Designing a minibinder against a cytochrome c domain-containing protein

The target is a cytochrome c domain-containing protein, with this sequence: MRIFGAVALAAVALASPAAAQSSPFSEPPAPRAGQYSDTSSPTLGDIMLTTQLRHIKVWFAGRTGNWRLLQHEVATLQDTLIRAALLYQGIPIEEVTKVDKPVMALIEAAKDKDSAKFQAAYGELNNACNSCHKAGGVEFIRIQTPNASPFGDQAYPSPPQ

The starting design is a 63-residue minibinder: MKTKREQYRELLDRIVVEARETLARESGDGSEPTDFVLKLAIAKIAIKNPDLEFRLFAADALQ

Predicted structure:
Amino acid sequence: MRIFGAVALAAVALASPAAAQSSPFSEPPAPRAGQYSDTSSPTLGDIMLTTQLRHIKVWFAGRTGNWRLLQHEVATLQDTLIRAALLYQGIPIEEVTKVDKPVMALIEAAKDKDSAKFQAAYGELNNACNSCHKAGGVEFIRIQTPNASPFGDQAYPSPPQ
Amino acid sequence: MKTKREQYRELLDRIVVEARETLARESGDGSEPTDFVLKLAIAKIAIKNPDLEFRLFAADALQ
């Protein structure tokens, strides 16, 4: 006798998913209509795309031991996050602050030329990225360690001295 | 007569001073902040300004 309670229906349309639909990260508000007519503001999606590209380069820089490139790309990644927080007030600055610790750890790993420290710090960076996405209601945007570089025109190992 | 850009630069300079003072109090050991820590401290103050044009100026200046 197979009695599959075909009553799984009631749990499907719960209000919980609907209550999280409106996210400041999903459809960023336009910046306030401009006093600054010569300035165009990037969308939050444009800023996050740039952040994502830096996140990829951080990995391959660290994995190949290009510690100067790692420091450069980490600094640039932080600049993009600060820019997002300055332009999009719906981003809680407290969530951006959580990136400080893994960023500092990546810089220390670069100074120490320590691959194990780098890999641990990169994992913490991914956790911070995903924590902010969850807090912003965009948990479906999940950041992971990249498996390949989309930059076929960049050599990641340091040039010969 | 100061231009708006000059007013924004002066405001950002004051925010930088405030950020450095805040970090000095928080460090407890008087160590100099890293560039990353300083930029975030500046941003924490600057975000409170409702003037989008100022925040755009600040974002460009911090890069």

The binder meets the target with its second and third helices. On helix 2, F36 lies against target Q78 and V103, L40 against target I82 and T97, A43 against target L86, and I47 against target Q89, while K39 forms a salt bridge with target D79. On helix 3, E53 hydrogen-bonds to the backbone of target Q35 and Y36, and R55 to that of target L86. Binder L56 rests on target L87, and binder D60 pairs with target R83.

All structures here are computed, and every effect on binding is a prediction drawn from the modelled interface, with nothing measured. Each candidate makes one or more replacements in the working design, the best binder so far, and is compared with it.

Candidate 1. Here's the takeaway for E53R: predicted binding holds steady. On helix 3, E53 hydrogen-bonds to the backbone of target Q35 and Y36, whereas the arginine finds no lasting partner. Reversing the charge and giving up these bonds costs nothing evident, which suggests that they contribute little. The working design keeps E53.

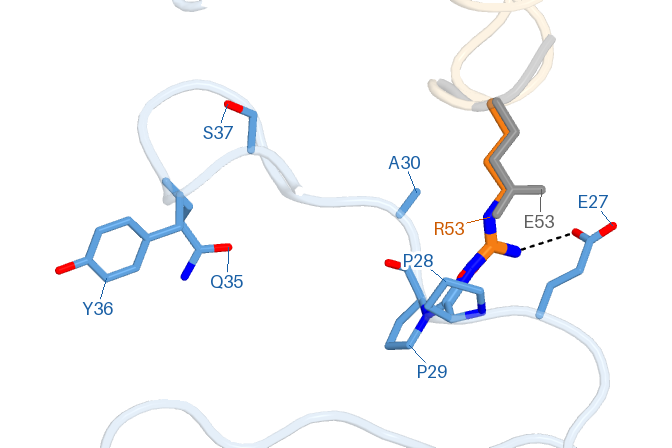
Close-up of E53R near target Q35, Y36 and S37, with the old side chain gray, the new one orange and target residues blue. These views use one predicted model apiece and draw its polar contacts as dashes; the discussion ignores those that don't recur across predictions.

Candidate 2. The computed outcome of F36H is to destabilize the complex. F36, on helix 2, lies against target Q78 and V103 and makes a backbone hydrogen bond with Q78. Histidine still touches Q78 but loses that bond and trades V103 for target M104 and I107. A smaller, more polar ring probably suits this largely hydrophobic surface less well, and F36 stays.

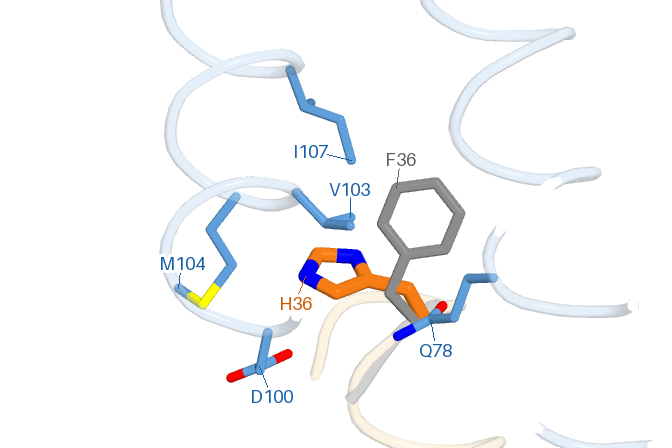
F36H among target Q78, V103, M104 and I107, with the old binder laid onto the new pose.

Candidate 3. Together, F36D and Q63K appear strongly detrimental to predicted binding. The model can no longer place the binder on the target reliably, so there are no new contacts to read. Aspartate puts a charge where the helix 2 ring met target V103, and lysine adds one at the binder's C-terminus, which only grazed target D79 and R83. The histidine result makes position 36 the likelier cause, but this pair cannot separate the effects. Neither replacement is kept.

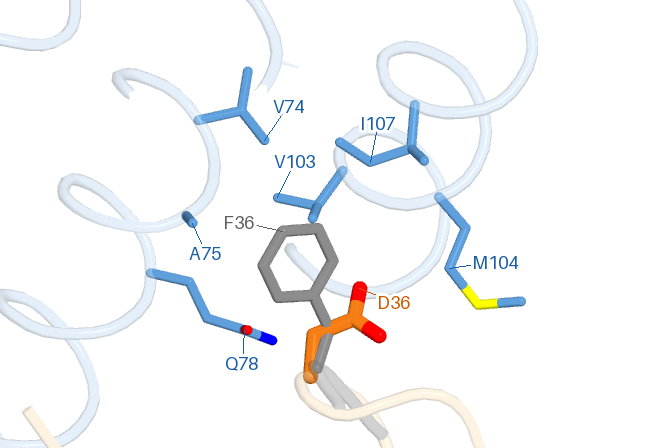
F36D near target Q78, V103 and I107, with the variant laid onto the earlier design's pose.

Candidate 4. Introduced into the binder, L56Q gives a predicted affinity that is improved. The leucine on helix 3 rests on target L87. Glutamine preserves that contact and adds a hydrogen bond to S41, in a target loop, so a side chain with a nonpolar stem and a polar tip may suit this border. Elsewhere, binder L52 gains contact with target L87, while binder A43 loses target L86. The working design now carries Q56.

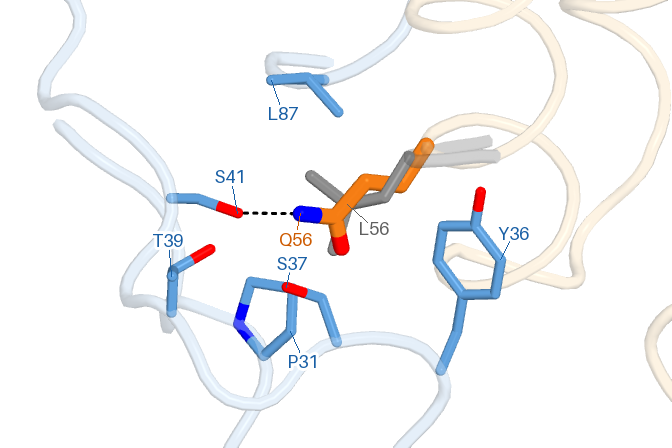
L56Q beside target S41 and L87.

Candidate 5. In terms of predicted binding, R9Q is neither a gain nor a loss relative to the working design. Position 9 is on helix 1, and neither side chain engages the target there. Removing a charge so far from the interface apparently matters little, and R9 remains.

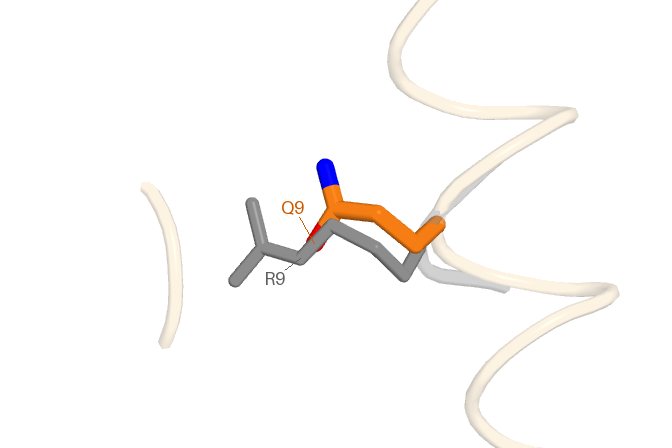
R9Q, with no target residue close enough to be drawn.

Candidate 6. Following K4R, the modelled complex is about equally stable. This exchanges one positive side chain for another near the start of helix 1. Arginine offers more hydrogen-bond donors than lysine, but neither has a regular partner on the target. K4 is retained.

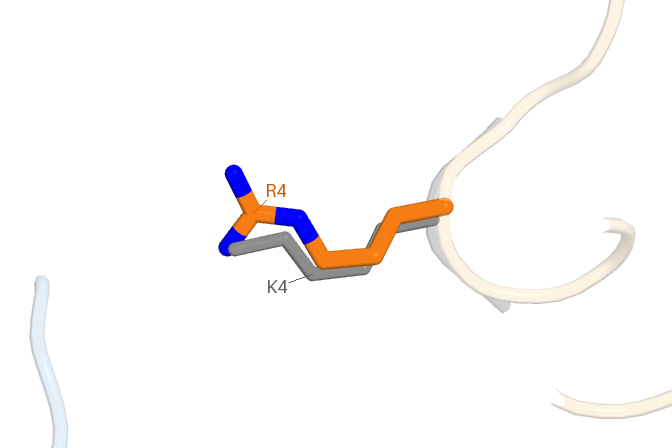
K4R, with no target residue near enough to appear.

Candidate 7. Here's the takeaway for Q7R with I47V: predicted binding improves. Position 7, on helix 1, stays out of contact with the target. On helix 2, I47 has come to lie against target A85 and L86, and the shorter valine meets target I93 instead. That change of hydrophobic partner is the more visible explanation, although neither replacement is tested alone here. Both enter the working design.

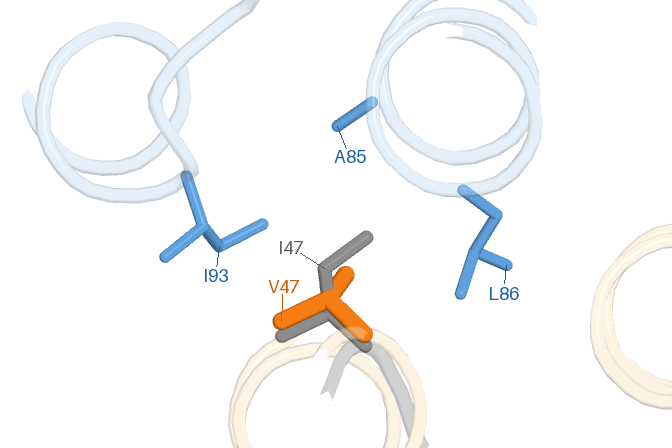
I47V with target A85, L86 and I93.

Candidate 8. The computed outcome of F57A is to leave the stability of the complex essentially unchanged. Although it belongs to helix 3, F57 has no sustained contact with the target, and neither does alanine. The binder moves somewhat, but the ring seems dispensable for the interface. F57 stays.

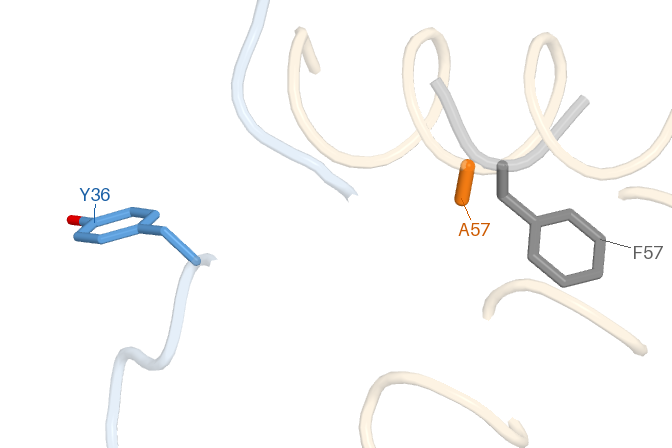
F57A near target Y36.

Candidate 9. F54I appears detrimental to predicted binding. Neither side chain at this helix 3 position holds a contact with the target, so direct contacts do not explain the loss. The binder does adopt a different pose. One possibility is that phenylalanine supports the arrangement of the binder's own helices in a way that the smaller, β-branched isoleucine cannot. F54 is kept.

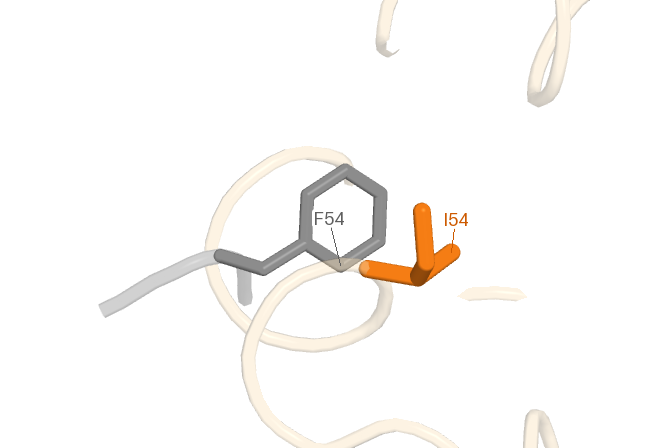
F54I, with the old binder laid onto the new pose and no target residue close enough to be drawn.

Candidate 10. Introduced into the binder, R5S gives a predicted affinity that is conserved. A long, charged side chain on helix 1 becomes a short, neutral one, and neither engages the target consistently. There is little interface to lose here, and the working design keeps R5.

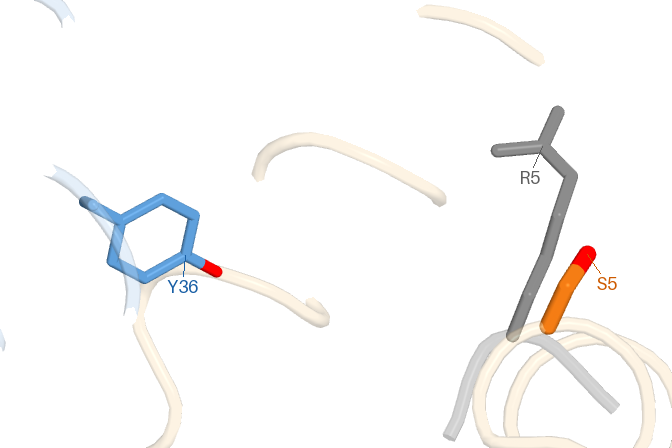
R5S near target Y36.

Candidate 11. In terms of predicted binding, K4E with R5N is level with the working design. The pair removes two positive charges from helix 1 and adds a negative one, without making or breaking a lasting target contact. The interface seems insensitive to charge at this end of the binder. Neither replacement is carried forward.

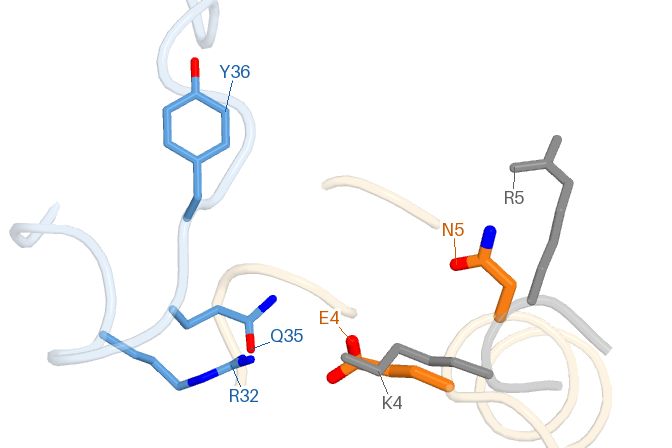
K4E and R5N, with target R32, Q35 and Y36.

Candidate 12. Following E53R, now made in the design carrying R7, V47 and Q56, the modelled complex is about as stable as before. By this stage E53 only brushes target Q35, and arginine again finds no partner. The binder settles a little differently, bringing its K44 against target I93. Position 53 thus tolerates charge reversal in both backgrounds, and E53 remains.

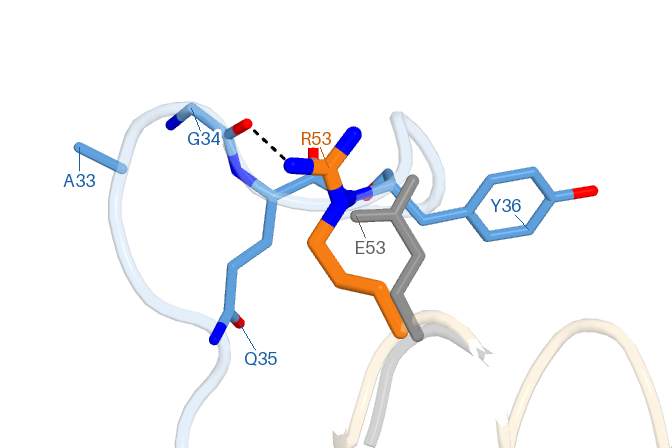
E53R near target A33, G34, Q35 and Y36.

Candidate 13. Here's the takeaway for F57W: predicted binding stays about the same. Tryptophan offers a larger aromatic surface on helix 3, yet like phenylalanine it forms no persistent contact with the target, even though the binder's placement moves. Extra bulk seems to have nothing to work against here, and it is not adopted.

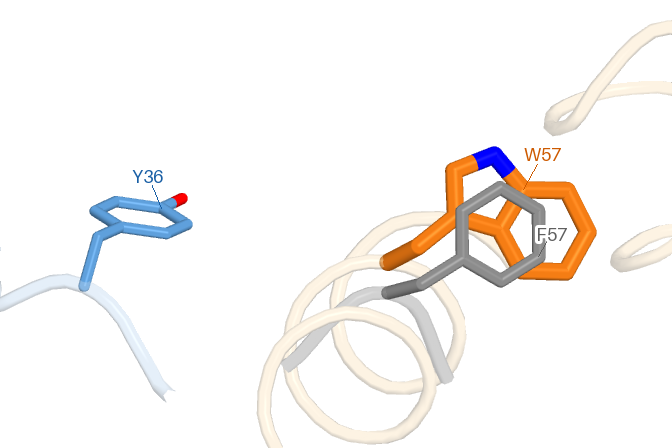
F57W near target Y36.

Candidate 14. The computed outcome of F57Q is to leave the complex about as stable as it was. Glutamine also fails to engage the target, although binder K44 picks up contact with target I93. Small, large aromatic and polar side chains all fare alike at position 57, suggesting that the target asks little of it. F57 stays.

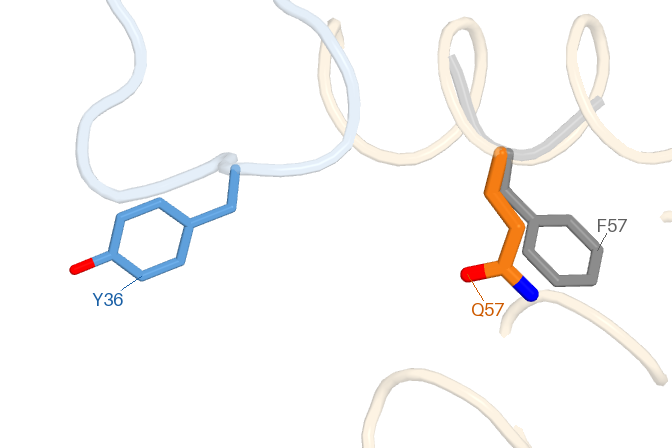
F57Q near target Y36.

Candidate 15. D60F appears inconsequential for predicted binding. D60, on helix 3, forms a salt bridge with target R83, and phenylalanine puts no stable contact in its place. Binder L52 also loses target L87, and binder A59 loses target R83. The contacts do not explain why these losses are tolerated, though an exposed salt bridge often contributes little because water competes for both charges. D60 is retained.

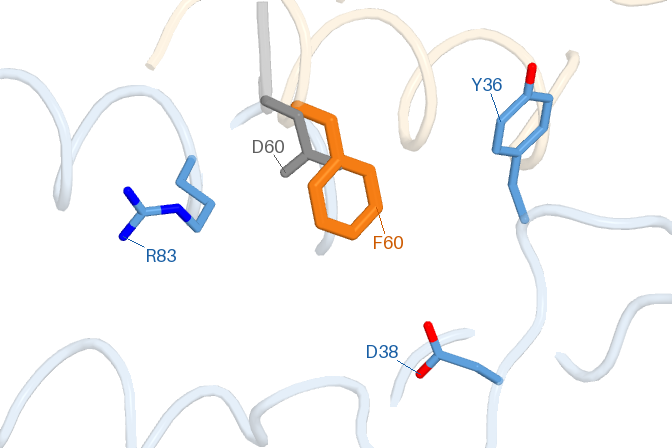
D60F with target Y36, D38 and R83.

Candidate 16. Introduced into the binder, V47Q gives a predicted affinity that is greatly improved. Valine offers only a hydrophobic contact with target I93. Glutamine keeps it and reaches from helix 2 into the region where a target helix gives way to a loop, hydrogen-bonding to the backbone of A85, Y88 and I91. It also lies against target Q89 and makes a backbone hydrogen bond with it. An amide can both donate and accept hydrogen bonds, so it probably satisfies backbone groups that valine and isoleucine side chains cannot.

The binder also repositions. Its loop residue T34 now hydrogen-bonds to target D100 and rests against D100 and M104, while its F36 gives up target V103 and I107 and the backbone bond with Q78. The gain may owe something to this new seating as well. Q47 joins the working design.

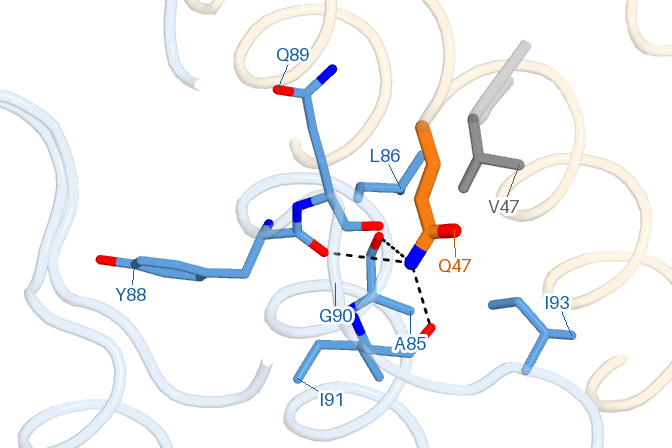
V47Q among target A85, Y88, Q89, I91 and I93.

Candidate 17. In terms of predicted binding, Q47I with Q56L is a large step backward from the working design. Both positions return to their starting residues. Isoleucine lies against target A85 and L86 and keeps the backbone bond with Q89, but loses the bonds to the backbone of A85, Y88 and I91. The binder moves, with its T34 leaving target D100 and M104 and its F36 turning to target A75, V103 and I107.

At position 56, both side chains simply touch target L87, as the earlier bond to target S41 is already absent. The contacts therefore point mainly to position 47, but each glutamine has helped when introduced alone, and the loss cannot be apportioned. Both glutamines stay.

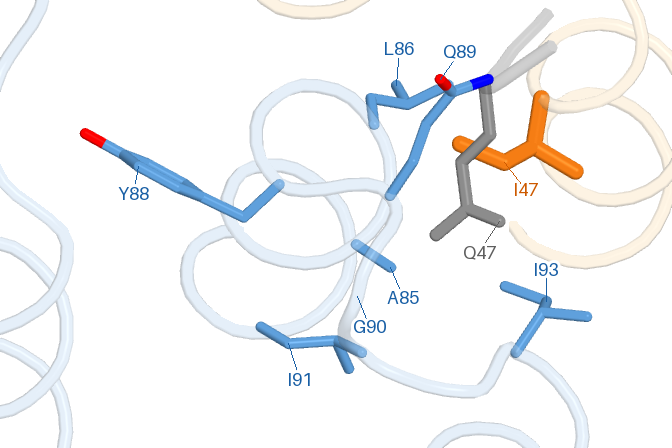
Q47I among target A85, L86, Y88, Q89 and I91.

Candidate 18. Following R55F, the modelled complex is far less stable. From helix 3, R55 hydrogen-bonds to the backbone of target L86 and L87 and lies along L86 and Q89. Phenylalanine cannot donate these bonds and only skims L86 and Q89. The loss spreads, as binder Q47 lets go of target I91 and I93 and binder Q56 leaves target L87. Arginine probably caps the backbone carbonyls at the end of this target helix and steadies the neighboring contacts. R55 is kept.

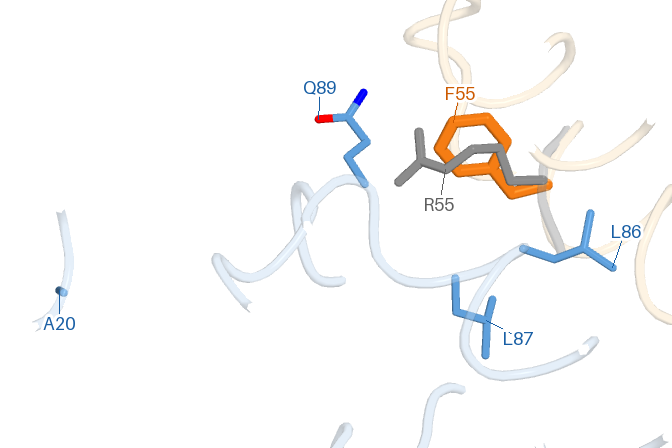
R55F beside target L86, L87 and Q89.

The best design overall is candidate 16, which differs from the start by Q7R, I47Q and L56Q. Its interface is modelled with confidence, and it is predicted to bind far better than the starting design.

Its sequence is: MKTKRERYRELLDRIVVEARETLARESGDGSEPTDFVLKLAIAKIAQKNPDLEFRQFAADALQ

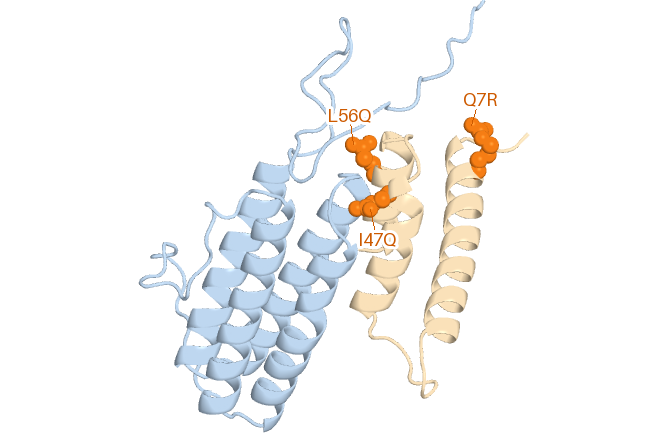
The whole final complex, with the target pale blue, the binder pale orange and the side chains that differ from the start as orange spheres.

Above all, the predictions favor long, polar side chains that hydrogen-bond to the target's backbone from A85 to I91. Glutamine at binder position 47 and arginine at 55 fill this role, and the hydrophobic alternatives tried fare much worse. Glutamine is also preferred to leucine at 56, beside target L87, although its bond to target S41 does not persist.

Alongside these polar anchors, the predictions favor a nonpolar face on helix 2. Binder F36, best kept a hydrophobic ring, ends up against target Q78, L81, I82, V99 and D100. Binder L40 covers target I82, I93, V96 and T97, binder A43 meets target A85 and L86, and binder T34 bonds to target D100, though these three positions are never varied.

The replacements to avoid are histidine and probably aspartate at 36, phenylalanine at 55, a return to valine or isoleucine at 47, and isoleucine at 54, which matters despite having no direct contact. Binder positions 4, 5, 9, 53, 57 and 60 tolerate the replacements tried, but none of those brings a predicted gain.